Reshaping a minibinder for a Burkholderiales host attachment protein

A leucine on a strand of the target, a host attachment protein from Burkholderiales, offers its greasy side chain to two helices of a 63-residue minibinder. All structures and effects on binding described here come from computed models of the complex, and none has been measured.

Target sequence: MKPDLILVANAANARLYAHSTRERGLLMLDTLQAPESRLHSHELDTGPIGHERSDSRPGGVMLAPRMDAQHKRQLAFARQLAQRIDTALQTHAYGDVVLFAACPFLGKVKNALGADARKALRDAVPLDLTHFDGDELWHRVNNALRPGVGSAG

Starting binder: SVLEQLRRAKGFIAGMDRKDGRAVFRAFIADYRRMVSRAERRRFRRPYRRFERDVERLLARLQ

Predicted starting complex, target first:
């Protein structure tokens, strides 16, 4: 029986694990970080300041350029995560995929999955578990995957 | 830690059939070489070689 792939992510950091019901703990397969080179800084205010033909036209841009830059960065990271999942699945060592991330980033990762990863996607859970590791993370993953956890209430 | 990762990987493989265990073993080796620095791989060379031998023995007994 093949272990499952578990992605634990937020918009900045992710860890990929193997999980099996027959083995205690999670086996870490990879750690990934979003590229910081696309973050704004006052000096690295790229395009807009390079747009200084406006000397001081800061008000010329609206919300869209701001949302675009952050959105593009998160989308690039989501694609990176999706590619890593595809690479893992290509080894044929893993069965299903489970995603843990808060919305809206979870949606970006789901939308970036390739066909094989979509077919293997067992669940997408809207929880940011990146603050946990070791046995605590293992318990939270197991609790989130148990079918009867919520049905008792 | 490197030692904990090696122990956990062996545990995962021990609970699988031979085909799946071999696939996880190969995947783990590739990921280990990427995630663990060259200096740390050199530092943990003996435990890593023991891990490889133990997994090969496990796989030979599976199936």
């Amino acid at each position: 029986m093949k272990p499952d792939l578990i992605l634990v992510a937020n918009a900045a950091n992710a860890r990929l694990y193997a999980h099996s019901t027959r083995e205690r703990g999670l086996l870490m397969l990879d750690t990934l970080q979003a590229p910081e080179s696309r973050l704004h800084s006052h000096e690295l205010d790229t395009g807009p300041i390079g747009h200084e033909r406006s000397d001081s036209r800061p008000g010329g841009v609206m919300l869209a350029p701001r949302m675009d830059a952050q959105h593009k960065r998160q989308l690039a990271f989501a694609r990176q995560l999706a590619q890593r999942i595809d690479t893992a699945l290509q080894t044929h060592a893993y069965g299903d995929v489970v995603l843990f991330a808060a919305c809206p980033f979870l949606g970006k990762v789901k939308n970036a999955l390739g066909a094989d990863a979509r077919k293997a996607l067992r669940d997408a859970v809207p929880l940011d578990l990146t603050h946990f590791d070791g046995d605590e993370l293992w318990h939270r993953v197991n609790n989130a995957l148990r079918p009867g956890v919520g049905s008792a209430g | 830690s490197v030692l904990e990762q090696l122990r956990r990987a062996k545990g995962f493989i021990a609970g699988m059939d031979r085909k799946d265990g071999r696939a996880v073993f190969r995947a783990f080796i590739a990921d280990y070489r990427r995630m663990v620095s060259r200096a740390e791989r050199r530092r943990f060379r003996r435990p890593y070689r023991r891990f490889e031998r133990d997994v090969e023995r496990l796989l030979a007994r599976l199936q």

That leucine is target L27. Each trial makes one or more swaps in the current lead, the best binder so far, and the swapped residues are always the binder's.

What happens if D17W, A27W, R34V and M35H come together? Binder D17 has no steady partner, A27 touches target T91 and Y94, R34 forms a salt bridge with target D30, and M35 lies along target M28, L29 and D30.

Result: The set is expected to reduce affinity greatly, and the binder cannot be placed reliably. Added bulk or the missing salt bridge could be responsible, but no swap is isolated.

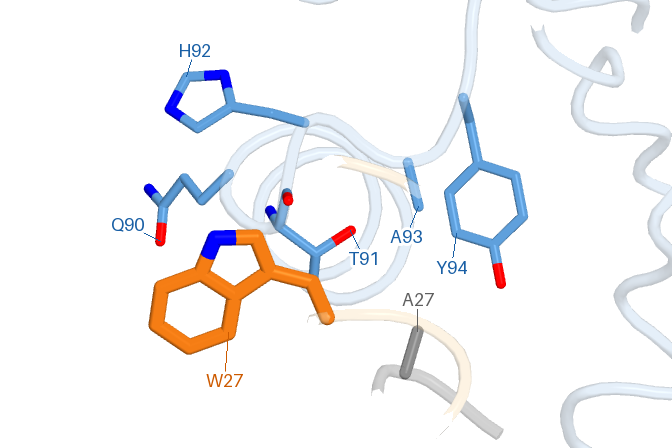
A27W is overlaid on the earlier pose near target T91 and Y94, with the old side chain gray, the new one orange and target residues blue. These views use one predicted model apiece and draw its polar contacts as dashes; the text follows the consensus of the predictions, so the two can differ.

What about M16Y alone, where a loop methionine rests against target P3?

Result: Tyrosine is expected to reduce affinity. No dependable pose emerges, so a poor fit of the rigid ring is only a guess.

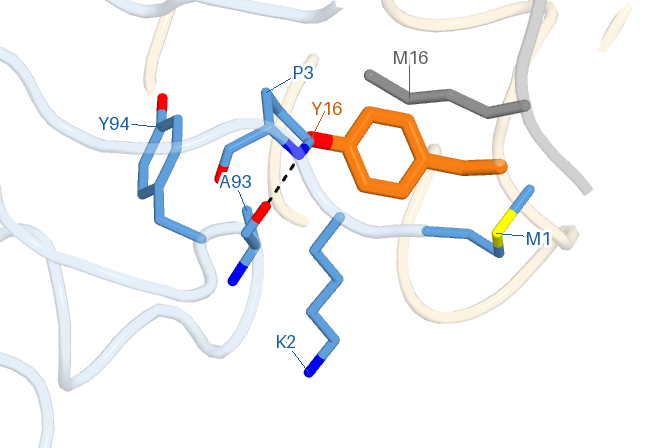
M16Y is shown beside target M1, K2 and P3.

How does R8L fare in the first helix? The arginine touches target G25 and hydrogen bonds to the backbone of target L26.

Result: This swap is expected to enhance affinity and joins the current lead. Leucine touches target G25 and L27, while binder Q5 gains contact with L27 and a hydrogen bond to the target M28 backbone. A compact nonpolar side chain probably suits this greasy edge.

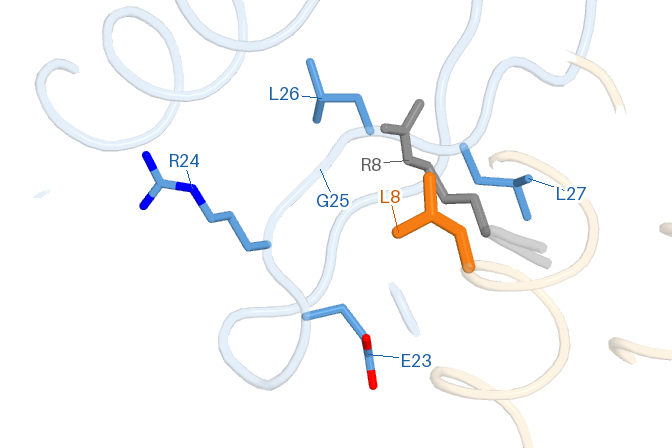
R8L appears with target G25, L26 and L27.

What follows from F12L, A23L, A27E and R34H? Binder F12 nestles among target P3, A18, H19, S20, E23 and L27. In the second helix, A23 touches target A93, A27 meets target T91 and Y94, and R34 pairs with target D30.

Result: Together they are expected to reduce affinity. Binder L23 reaches target T91 and E27 hydrogen bonds to target Y94, but L12 loses target P3, A18 and H19, and H34 finds no steady partner. The losses plausibly outweigh the gains.

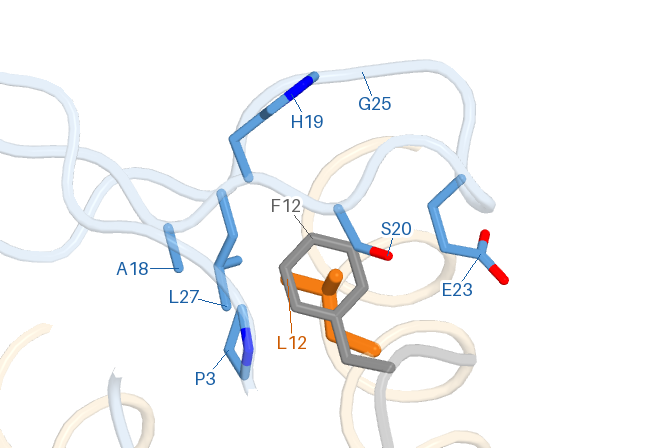
F12L is drawn among target P3, A18, S20, E23 and L27.

And Q5D, A23G, A27M and F28Y? Binder Q5 and F28 both touch target L27, Q5 also bonds to the target M28 backbone, and the two alanines cover target T91, A93 and Y94.

Result: A large reduction in affinity is expected, with no trustworthy pose to explain it. Glycine may loosen the helix, or new polar groups may sit badly beside target L27.

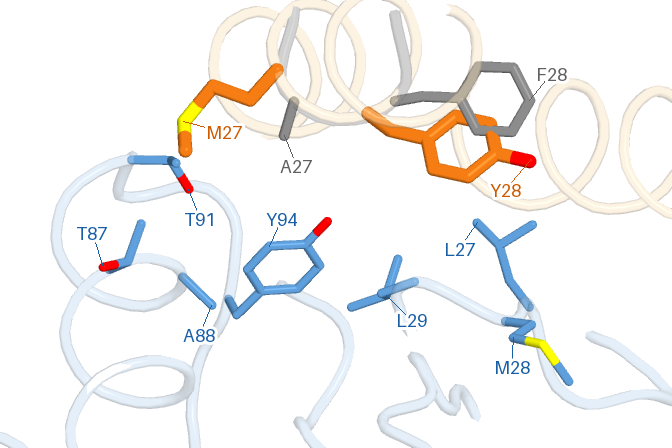
A27M and F28Y are overlaid on the earlier pose near target L27, T91 and Y94.

What do Q5L, V24I, D31E and R34W do? Binder Q5 bonds to the target backbone, V24 touches target P3 and A93, and D31 and R34 form salt bridges with target R84 and D30, respectively.

Result: These swaps are expected to reduce affinity sharply. Two polar links lose their side chains, but the binder's placement is too uncertain to assign blame.

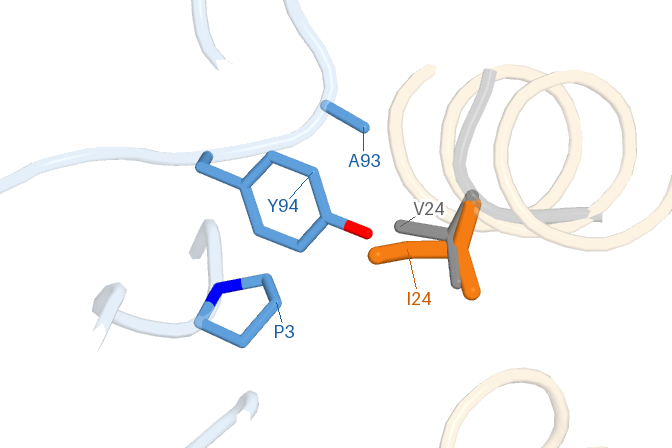
V24I is shown with target P3, A93 and Y94.

How about G11N, D20Y, A23V and V24I? Binder G11 grazes target E23, D20 touches target K2, and A23 and V24 share target A93, with V24 also reaching target P3.

Result: The combination is expected to reduce affinity. Binder Y20 adds target H92 and A93, V23 adds target T91, and I24 adds target Y94, while N11 remains marginal. These contacts do not explain the decline.

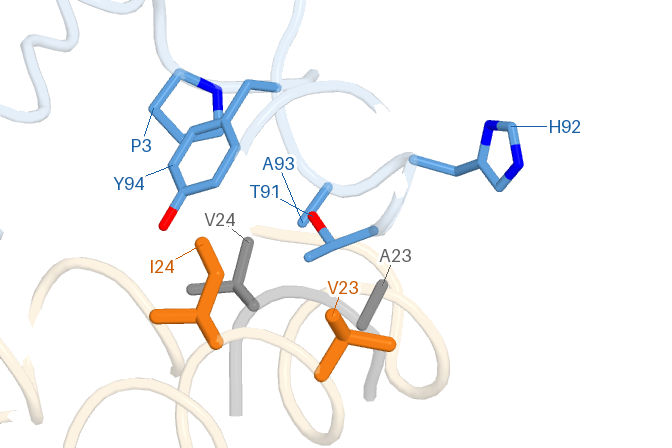
V24I and A23V appear near target P3, T91, A93 and Y94.

What does M16F do at the loop position that touches target P3?

Result: Phenylalanine is expected to reduce affinity, although it touches both target K2 and P3. Taken with tyrosine, this suggests that the loop accommodates aromatic rings poorly.

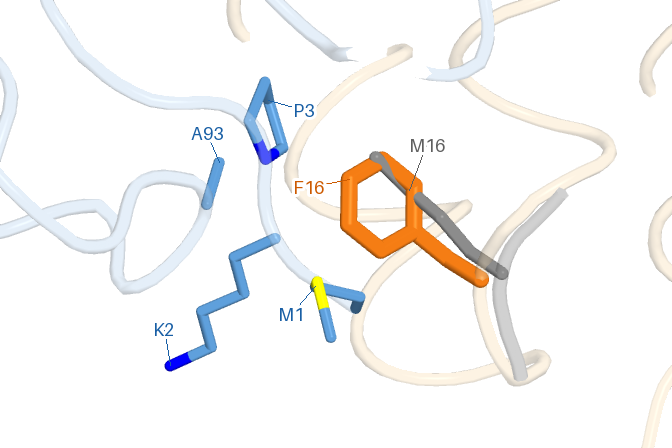
M16F is drawn beside target K2 and P3.

Does M35L matter, given that this second-helix methionine lies against target M28, L29 and D30?

Result: Predicted affinity is essentially unchanged, and the current lead keeps methionine. Leucine still meets target M28 and D30, so it seems a comparable nonpolar cover for the strand.

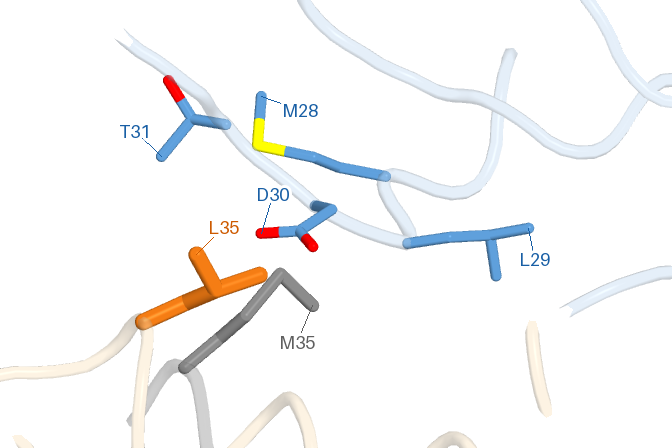
M35L is shown along target M28, L29 and D30.

What comes of F12D, which puts aspartate where the ring spans target P3, A18, H19, S20, E23 and L27?

Result: Expect a steep reduction in affinity. The model settles on no reliable pose, probably because a short, charged side chain cannot fill this largely nonpolar spot and would sit near acidic target E23.

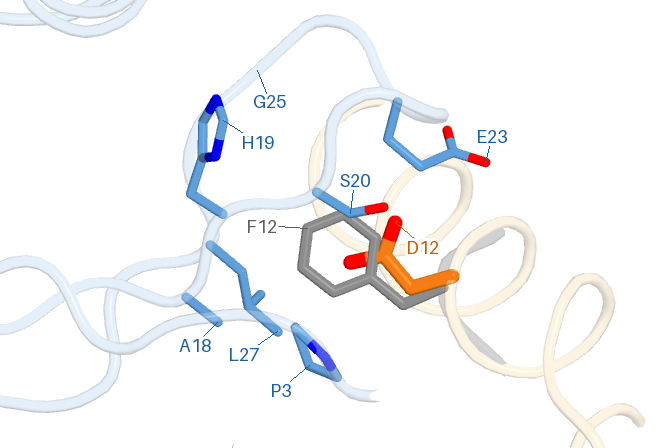
F12D is overlaid on the earlier pose among target P3, A18, E23 and L27.

How does Q5V turn out? The glutamine touches target L27 and hydrogen bonds to the target M28 backbone.

Result: Valine is expected to reduce affinity. It keeps the L27 contact but cannot make the bond. Binder F28 and D31 gain contacts with target Y94, while binder M16, D20 and A23 lose their partners, suggesting an unhelpful shift of the whole binder.

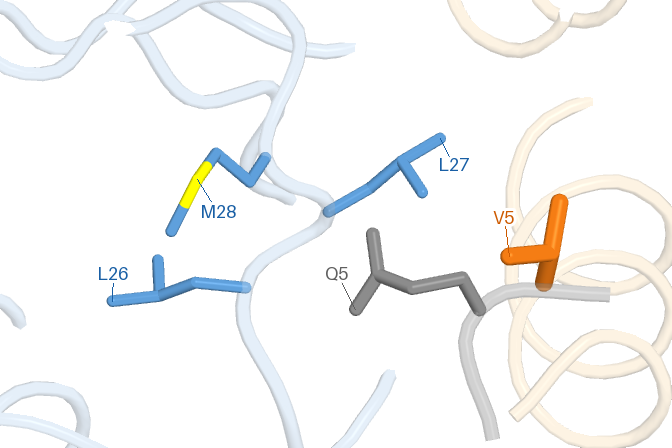
Q5V appears beside target L26, L27 and M28.

What if L8A, F12L, D31G and R34E are combined? Binder L8 touches target G25 and L27, F12 sits between target P3 and L27, and D31 and R34 pair with target R84 and D30.

Result: This set is expected to reduce affinity severely, and no convincing pose forms. Smaller nonpolar side chains, a helix glycine and an acid facing target D30 could all contribute.

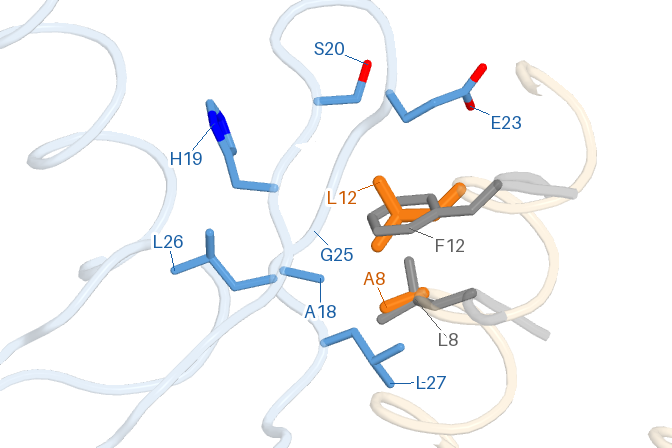
F12L and L8A are drawn with target A18, G25 and L27.

What does D31A do alone, replacing the second-helix aspartate that forms a salt bridge with target R84?

Result: Alanine is expected to enhance affinity greatly and enters the current lead. It lies against target M28 and L29, and contacts rearrange elsewhere: binder Q5 gains packing with target M28, and binder M16 and D20 reach target A93, while binder L8, D20 and A23 each give up a contact. A small, helix-friendly side chain may let the binder settle against the strand without burying a charge.

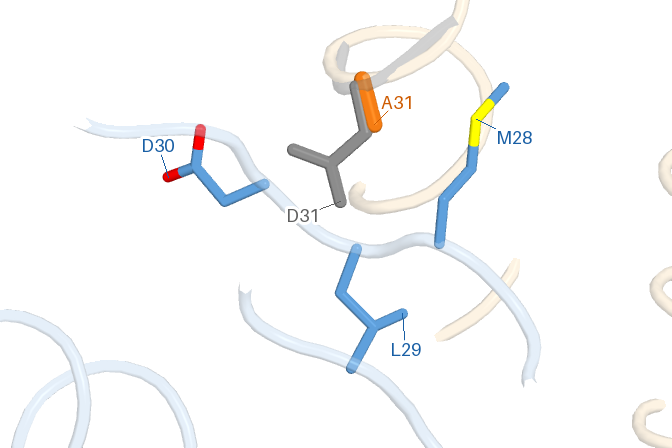
D31A is shown near target M28, L29 and D30, with the old binder laid onto the new pose.

What about L8F, now that the leucine touches only target G25?

Result: The swap is expected to reduce affinity. The ring spreads along target E23 through L27, but binder Q5 loses its hydrogen bonds to the target L26 and M28 backbone. The extra bulk may displace the first helix.

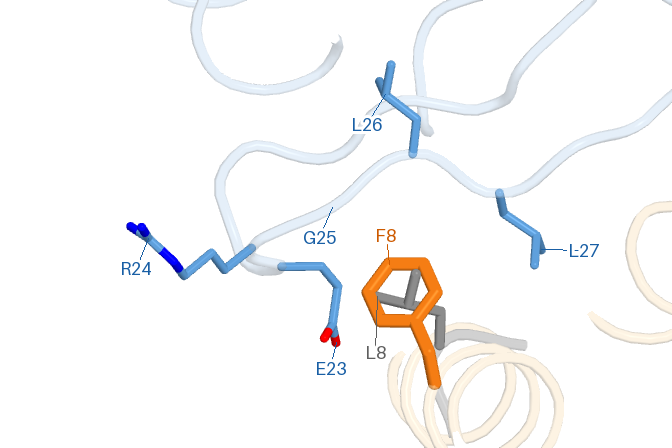
L8F appears along target E23, R24, G25, L26 and L27.

How do V24F, A27E, M35L and L62K fare? Binder V24 now touches target Y94, A27 only brushes target L29, R84 and Y94, M35 meets target R15, M28 and T31, and L62 has no steady partner.

Result: The group is expected to enhance affinity, and all four swaps pass into the current lead. Binder F24 spans target P3, A18, L27, A93 and Y94, and E27 touches target T91 and hydrogen bonds to Y94. Binder L35 covers target M28 through D30, while K62 stays unengaged. Binder G15 gains a backbone hydrogen bond with target M1, though Q5 loses its bonds. Filling a nonpolar hollow with F24 is a plausible reason, but no swap can take sole credit.

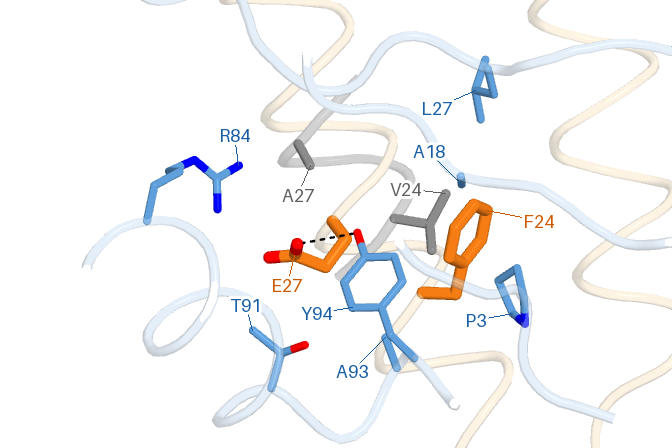
V24F and A27E are drawn among target P3, A18, L27, T91 and Y94.

What happens with E4P, near the start of the first helix, where glutamate sits close to the like charge of target D135?

Result: Little change in affinity is expected, so E4 stays. Proline has no steady target contact, while binder L8 picks up target E23 and L26. The repulsion may be minor, or its relief offset by proline's cost to the helix.

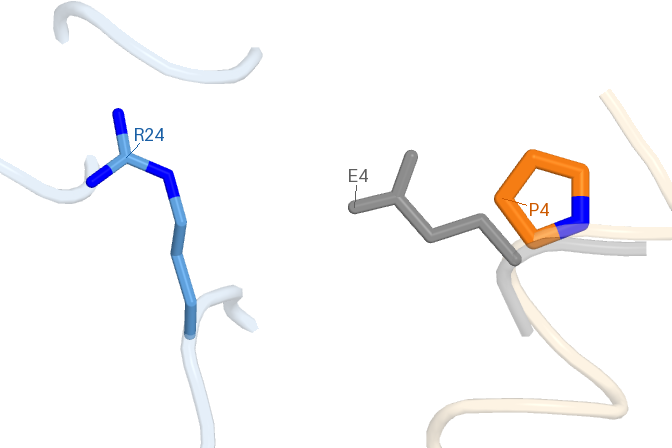
E4P is shown with target R24.

And M16Q, where the methionine now touches target K2 and P3?

Result: Predicted affinity holds about level, and methionine remains. Glutamine touches target M1 instead, and binder F24 loses target A93. Flexibility may matter more here than greasiness, since both aromatic swaps fared poorly.

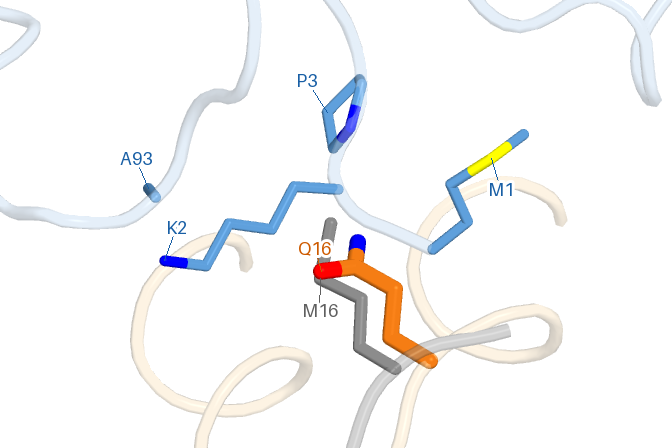
M16Q appears beside target M1, K2 and P3.

What do F24L, E27I, R34H and L35T bring? Binder F24 fills the hollow between target P3 and Y94, E27 bonds to target Y94, R34 holds target D30 and the L29 backbone, and L35 covers target M28 through D30.

Result: They are expected to reduce affinity substantially. Binder L24 retains only target L27 and Y94, I27 cannot hydrogen bond to Y94, and H34 and T35 shift to target T31. Thinner packing and lost polar links probably share the blame, even though binder Q5 regains its backbone bonds.

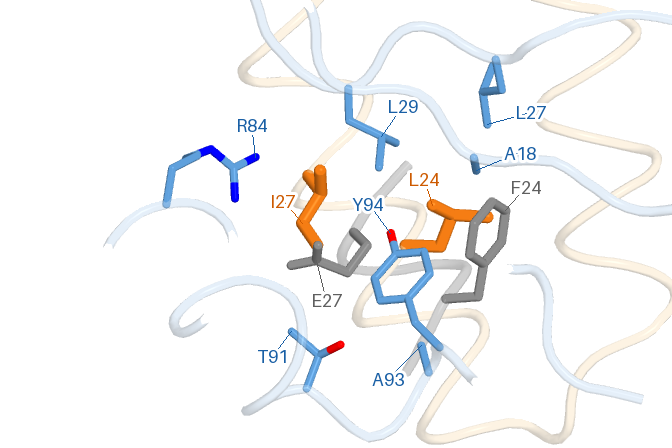
F24L and E27I are drawn near target L27, L29, T91 and Y94.

The best design overall carries R8L, V24F, A27E, D31A, M35L and L62K. Its modelled interface is confident, and these swaps are expected to enhance affinity greatly over the start.

Final binder: SVLEQLRLAKGFIAGMDRKDGRAFFREFIAAYRRLVSRAERRRFRRPYRRFERDVERLLARKQ

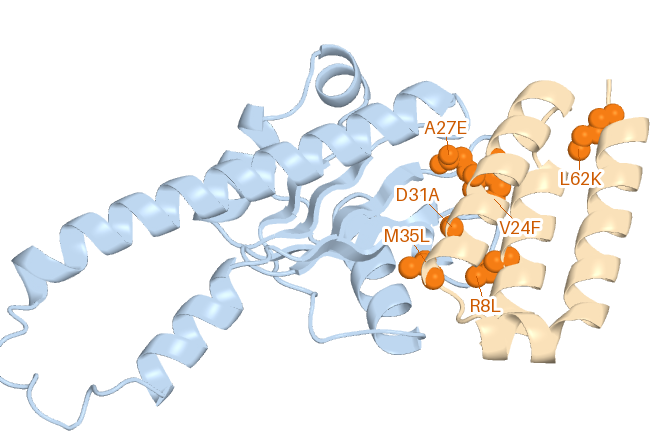
The whole final complex shows the target in pale blue and the binder in pale orange, with side chains that differ from the start as orange spheres.

The predictions favor a binder that surrounds target L27 and the neighboring P3 and A18 with nonpolar side chains: phenylalanine at binder position 12, leucine at 8 and, on evidence from grouped swaps, phenylalanine at 24. Against target L29, they prefer a small alanine at binder position 31 to a salt-bridging aspartate, while methionine or leucine serves at 35.

Around that core, they favor glutamine over valine at binder position 5. Glutamate at 27 facing target Y94 and arginine at 34 facing target D30 also belong to the favored design, though neither position is tested alone. They argue against aspartate at 12, aromatic rings at 8 or 16, and assuming that wider contact alone will enhance predicted affinity.